User: How can a nanobody grip a mostly helical surface where charged and polar side chains surround a few aromatic and aliphatic ones? My target is a fungal 2-iminobutanoate/2-iminopropanoate deaminase.

Target: MPGKTPVNTNKAPKALPGIYNQAIVANGMVFCSGVVALDSDTMKIKEGDVKAHTHDIIQNLTVILEAAGTSLDNAVKVNVFLSDMNDFAAMNEVYMQYWGDIKPCRTCVSVKTLPYNTDVEIECTAVLP

Starting nanobody: QVQLQESGGGLVQAGGSLRLSCTTSGRTSSIFALSWFRQAPGEEREFVGAIIWKDDFTYYADSVKGRFTISRDNAKNTFYLQMNSLKTEDTAVYYCAAKVKPGASNRPESFDYWGQGTQVTVSS

Predicted structure:
């Protein structure tokens, strides 16, 4: 093994073949690619606002983390990318619902554009239990 | 404590529709998510779909997406599974379950309270 193990589950939106994996397991940690609220059947961003998209993204990150052998509660770092910082409060209203007592550390920034011209993308890093 | 009771199961022809109900009682204000699971004989419980209580966000297993719809009626403390375009492989005991801890896991172990189940049988 080259010291890293790919994670790809068909229960979450697929990574682009030949470009990246949904996550990599290495050194007792899980590194997830950024997730957007993509409908894997249509390859379009799902209907809804940034709150619906944040829910969908965290659900899919959880699926990926569980496929990697860990859980959302084991996340240690989260990066949030918004296309418009005016969505910060709405995103947080959803985001805060998903964490227990020990929240992961976080960076949130706005960017000029996101893939599929969407409003939010989230990546995380977790530890294995 | 949260108590859950399913109703509405029965026999239905393939291609038909059925609506299941789950009545909630007790400390329902503590609920993070309500979910439907199903279990066919000899198989593990399978996630069907869920609603995040506070935001009414619904999501579904791929096997039922587009055919099943979750909704709720807060006045009746009831949440529903509308099942359309039923297939014989949808035959199972259906359970409602409640999660009070935050989190997005759809594994049965992450759910704190369970109903007794209601049988759905889809005949060809």

Advisor: It must cover the nonpolar patches while finding partners for the polar groups it shields from water. Every structure, gain, loss and tie here is a computational estimate rather than a measurement. Numbering is sequential along each chain, and each variant is built on the best design so far, called the reference.

User: Any binding penalty from F32Y with G103E?

Advisor: Yes, a large predicted one. In the reference, CDR1's Phe32 rests against target Gln97 and Tyr98, which CDR3's Gly103 only grazes. The variant cannot be placed reliably, so neither replacement can be singled out.

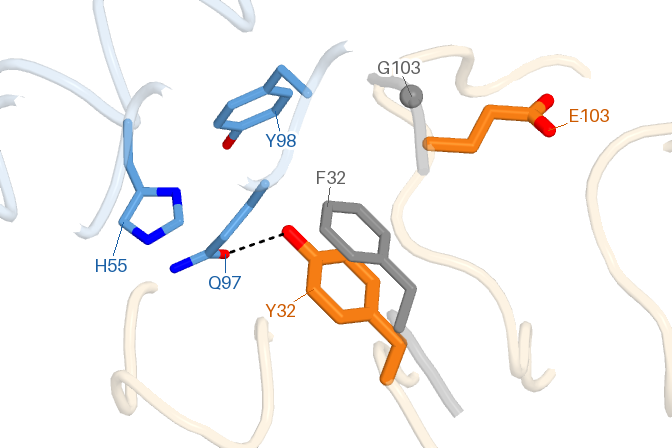
F32Y and G103E near target His55, Gln97 and Tyr98, with old side chains gray, new ones orange and target residues blue. The close-ups each come from a single predicted structure, whose polar contacts are dashed; the description keeps to bonds found in a majority of the models.

User: Would the D55Y, Y59H variant outcompete the reference?

Advisor: No, it is expected to lose badly. In CDR2, Asp55 forms a salt bridge with target Lys51 and hydrogen bonds to His55 and Gln97, while binder Tyr59 bonds to target Gln59. No dependable pose emerges, perhaps because the carboxylate's network is gone.

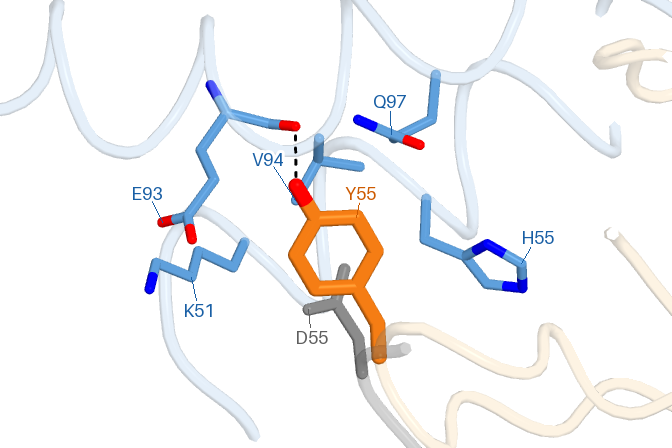
D55Y beside target Lys51, His55 and Gln97.

User: What is the expected outcome of D55L with A104W?

Advisor: Likely severely impaired, with no convincing placement. Leucine cannot make binder Asp55's polar contacts. CDR3's Ala104 nestles against target Gln59, Thr62 and Tyr98, where tryptophan may be too bulky.

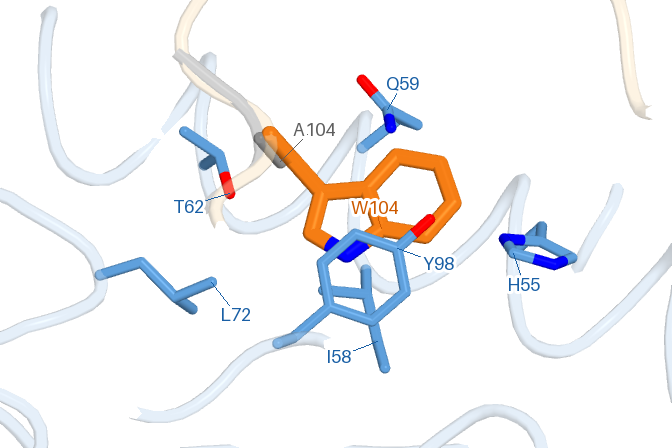
A104W laid onto the earlier pose, among target Ile58, Gln59, Thr62 and Tyr98.

User: Would I regret ordering D55G with S105N?

Advisor: Probably; predicted binding gets far worse. Glycine deletes binder Asp55's bonding side chain, and asparagine alters the reach of CDR3's Ser105, which hydrogen bonds to target Glu66. Either could matter, and the pose is too uncertain to tell.

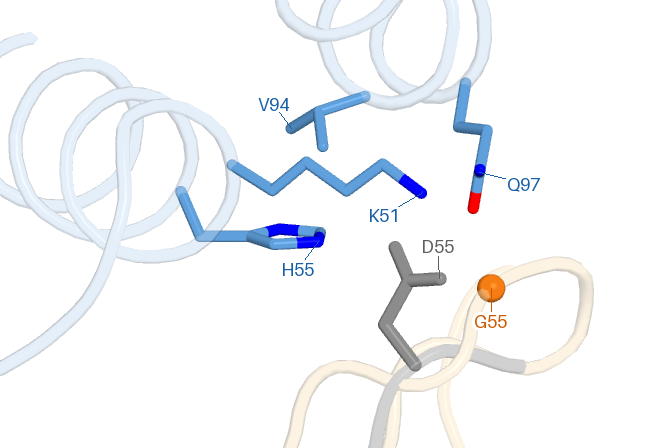
D55G near target Lys51, His55 and Gln97.

User: Do Y59T and S105D carry a penalty?

Advisor: Yes, modelled binding is worse. Binder Thr59 loses tyrosine's hold on target Gln59, and Asp105 puts a negative charge beside target Glu66, where serine offers a hydrogen bond. Binder Arg107 also loses its salt bridge to that glutamate, consistent with local repulsion.

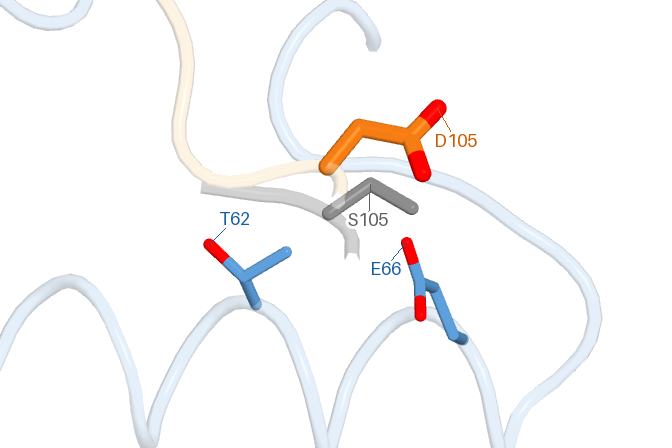
S105D with target Thr62 and Glu66.

User: Would R107E outcompete the reference?

Advisor: No, it is predicted to lose. CDR3's Arg107 engages target Glu66 through packing, a salt bridge and a hydrogen bond to its backbone. Glutamate pairs with target Lys11 instead, apparently too little compensation, and binder Asp55's salt bridge disappears as well.

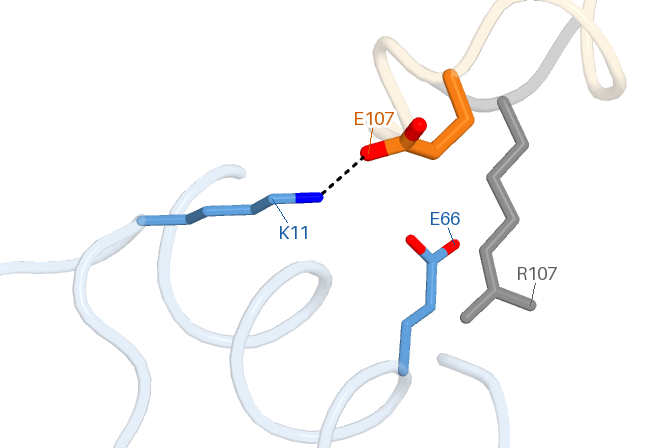
R107E with target Lys11 and Glu66.

User: Report the expected outcome of K54R with F57P.

Advisor: Likely much weaker than the reference. In CDR2, Lys54 brushes target Gln97, and Phe57 lies across target Ala52, His55 and Asp56. The variant has no trustworthy pose; proline removes the aromatic ring and could distort the backbone, though this pair does not isolate it.

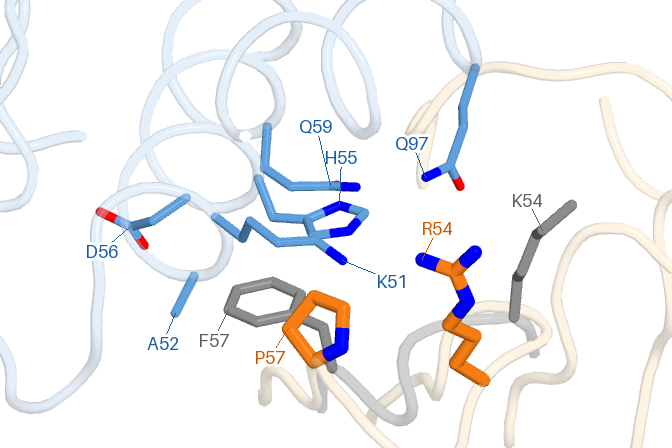
F57P and K54R laid onto the earlier pose, near target Ala52, His55, Asp56 and Gln97.

User: Is F57Y something I'd regret ordering?

Advisor: No, it improves predicted binding and becomes the reference. Binder Tyr57 keeps phenylalanine's packing on target Ala52 and His55 and adds a hydrogen bond to the Asp56 backbone, so a ring with a polar tip seems to suit this spot. Elsewhere, binder Lys54 settles against target Gln97, and framework Lys65 no longer sits close to the like-charged target Lys46. Binder Asp55 loses its salt bridge, which suggests that pairing is dispensable.

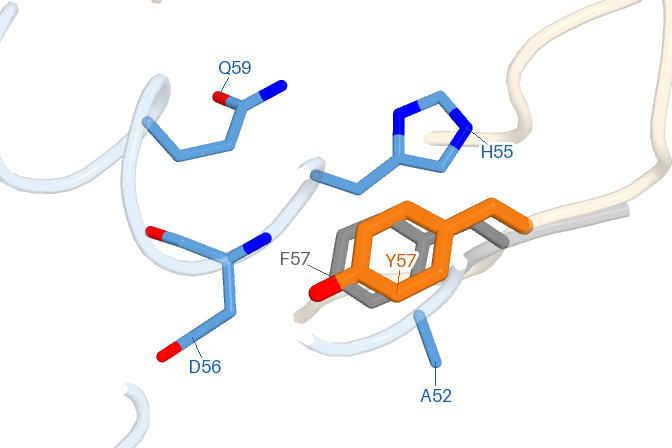
F57Y against target Ala52, His55 and Asp56.

User: Any penalty from F32M with R107L?

Advisor: None predicted, and no bonus either, so the reference stays. Binder Met32 gives up the ring's packing and only skims target Gln97, while Leu107 trades a salt bridge for faint contact with target Glu66. Binder Asp55 regains its bridge to target Lys51, which may offset those losses.

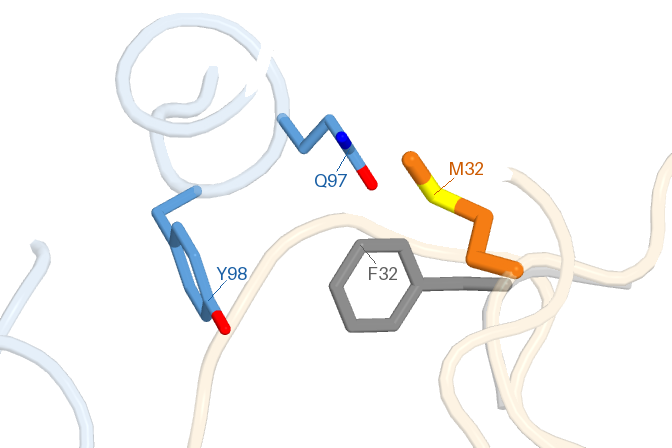
F32M beside target Gln97 and Tyr98.

User: Would Y57Q beat the reference to the target?

Advisor: No, it is expected to lose by a wide margin, with no reliable pose. Glutamine can hydrogen bond, but lacks the flat face that binder Tyr57 lays on target Ala52 and His55. Polarity alone appears insufficient.

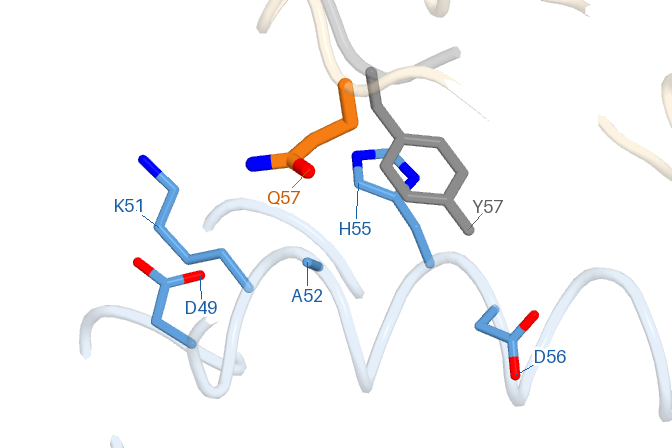
Y57Q near target Ala52, His55 and Asp56.

User: How should Y57H with A104T compare?

Advisor: Binding is predicted to be greatly impaired, and the nanobody sits differently. Its His57 leaves target His55 and Asp56, bonding to Asp49 and touching Lys51 and Ala52. Binder Thr104 abandons alanine's niche among target Ile58, Gln59, Thr62 and Tyr98 for a backbone hydrogen bond with Lys46. New contacts need not mean a better interface.

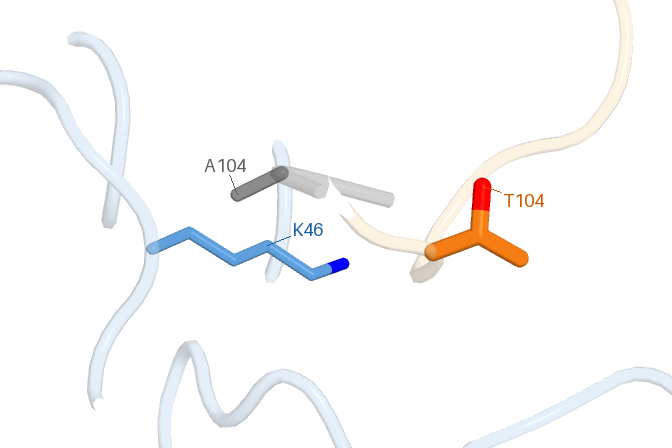
A104T and target Lys46, with the old binder laid onto the new pose.

User: Would I regret ordering Y59H alone?

Advisor: Not really; computed binding is about unchanged, and the reference stays. Like tyrosine, binder His59 both touches and hydrogen bonds to target Gln59. Binder Asp55 recovers its salt bridge and Tyr57 gains a bond to target Asp56, without evident benefit. This points toward D55Y as the trouble in the earlier pair, although the background differs.

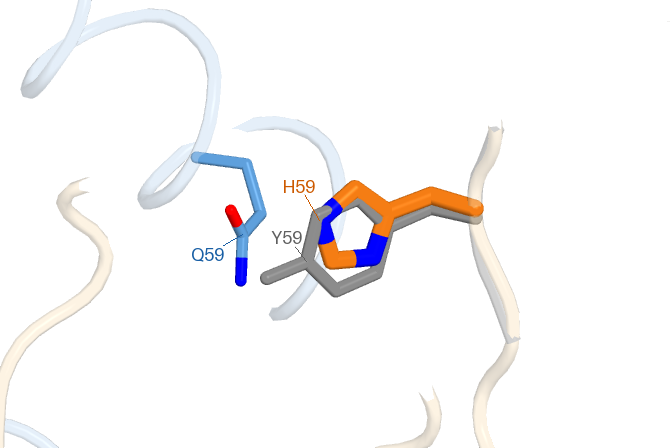
Y59H with target Gln59.

User: Is there a penalty for combining I52M and Y59H?

Advisor: None; it's a predicted bonus, and both enter the reference. In CDR2, Ile52 contacts only target His55, whereas Met52 also reaches target Tyr98. Binder His59 preserves the contacts with target Gln59. Since Y59H alone is neutral, the gain probably comes from methionine's longer, flexible chain spanning two rings.

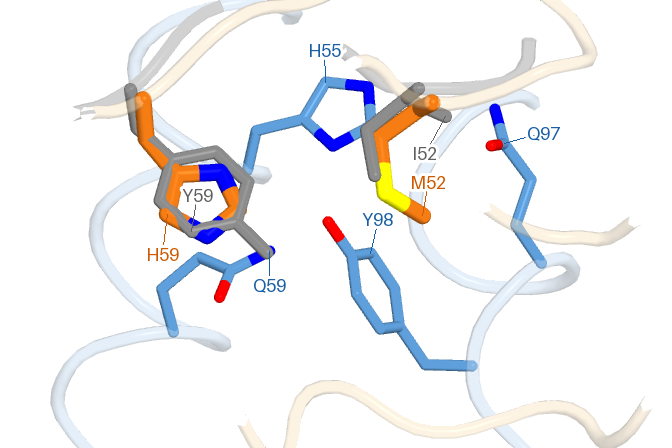
I52M and Y59H with target His55, Gln59 and Tyr98.

User: Would M52V with G103I outcompete that?

Advisor: No, it is modelled as far weaker. Binder Val52 keeps target His55 but falls short of Tyr98, and binder Ile103 finds no lasting contact where glycine lightly meets the surface. Binder His59 also loses its hydrogen bond, and Pro102 its packing on target Trp99, suggesting a wider disturbance.

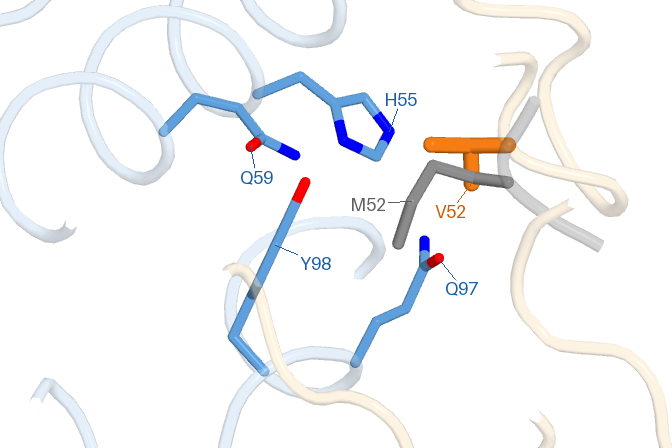
M52V near target His55 and Tyr98.

User: Report the expected outcome of K54R with N106V.

Advisor: Likely improved, and both replacements carry forward. Binder Arg54 leans on target Gln97 just as lysine does. In CDR3, Asn106 only grazes target Gln59, and Val106 has no consistent partner. The contacts do not explain this gain.

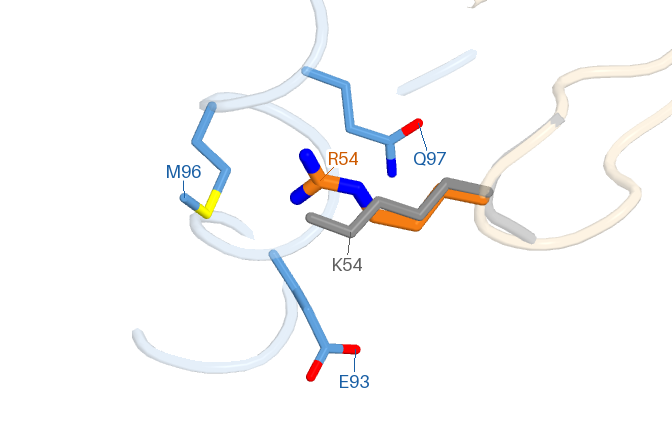
K54R beside target Glu93, Met96 and Gln97.

User: Is G103S an order I'd regret?

Advisor: Probably; predicted binding falls sharply. Binder Gly103 lightly touches target Leu72 and Tyr98, and serine still brushes Tyr98, so the contacts reveal little. The loop may need glycine's small size or backbone freedom, which would also fit the variants carrying glutamate or isoleucine there.

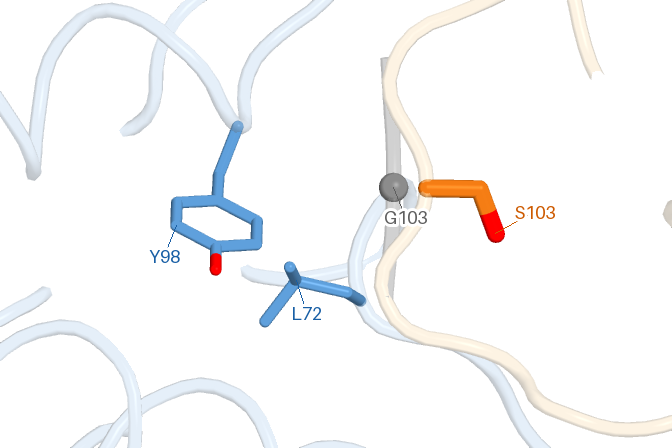
G103S near target Leu72 and Tyr98.

User: Any binding penalty from Y57L?

Advisor: Yes, a heavy one is predicted. Binder Tyr57 covers target Ala52 and His55 in the reference, while the leucine variant finds no credible pose. A branched hydrophobic chain apparently cannot stand in for the aromatic ring.

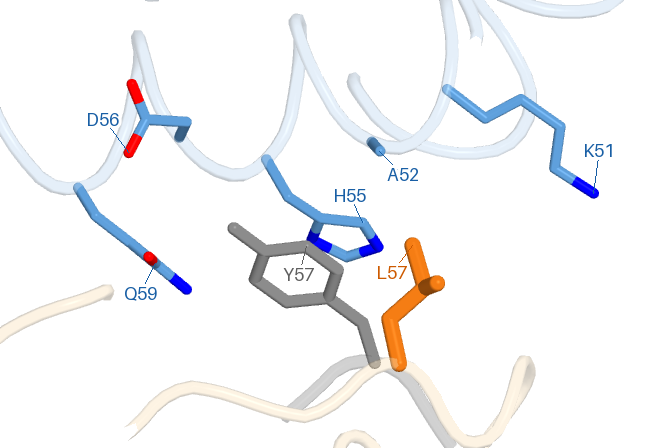
Y57L near target Ala52, His55 and Asp56.

User: Which design comes out best overall?

Advisor: The one carrying I52M, K54R, F57Y, Y59H and N106V. It is predicted to bind far better than the start, with a confidently modelled interface.

Final nanobody: QVQLQESGGGLVQAGGSLRLSCTTSGRTSSIFALSWFRQAPGEEREFVGAIMWRDDYTHYADSVKGRFTISRDNAKNTFYLQMNSLKTEDTAVYYCAAKVKPGASVRPESFDYWGQGTQVTVSS

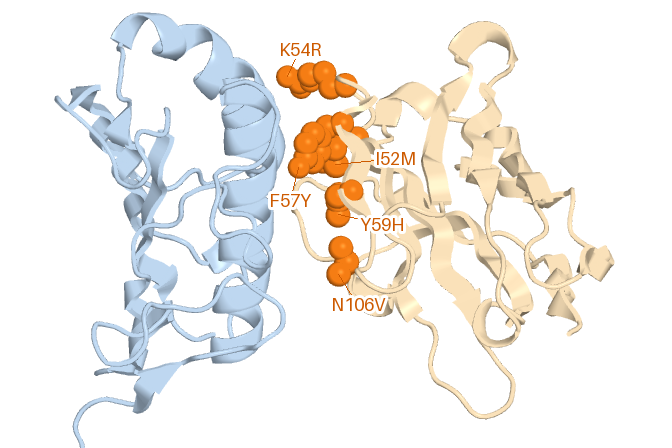
The whole final complex, with the target pale blue, the binder pale orange and side chains that differ from the start as orange spheres.

User: What does this target want from a binder?

Advisor: The predictions favor covering target His55 and Tyr98, with polar partners around them. In CDR2, that means a six-membered aromatic ring at 57, preferably tyrosine, although its backbone hydrogen bond does not persist in the final model. Position 52 favors methionine's reach, and 59 takes tyrosine or histidine to bond with target Gln59. Binder Asp55 seems worth keeping for its hydrogen bonds to target His55 and Gln97, though it is only ever replaced alongside another residue.

In CDR3, they favor Pro102 against target Tyr98 and Trp99, glycine at 103, a small Ala104, and a neutral Ser105 bonding to target Glu66. Binder Phe32 and Arg107 contribute contacts, yet can change together to methionine and leucine without predicted cost. The predictions argue against acidic side chains facing target Glu66, added bulk at binder 103 and probably 104, and giving up the aromatic ring at binder 57.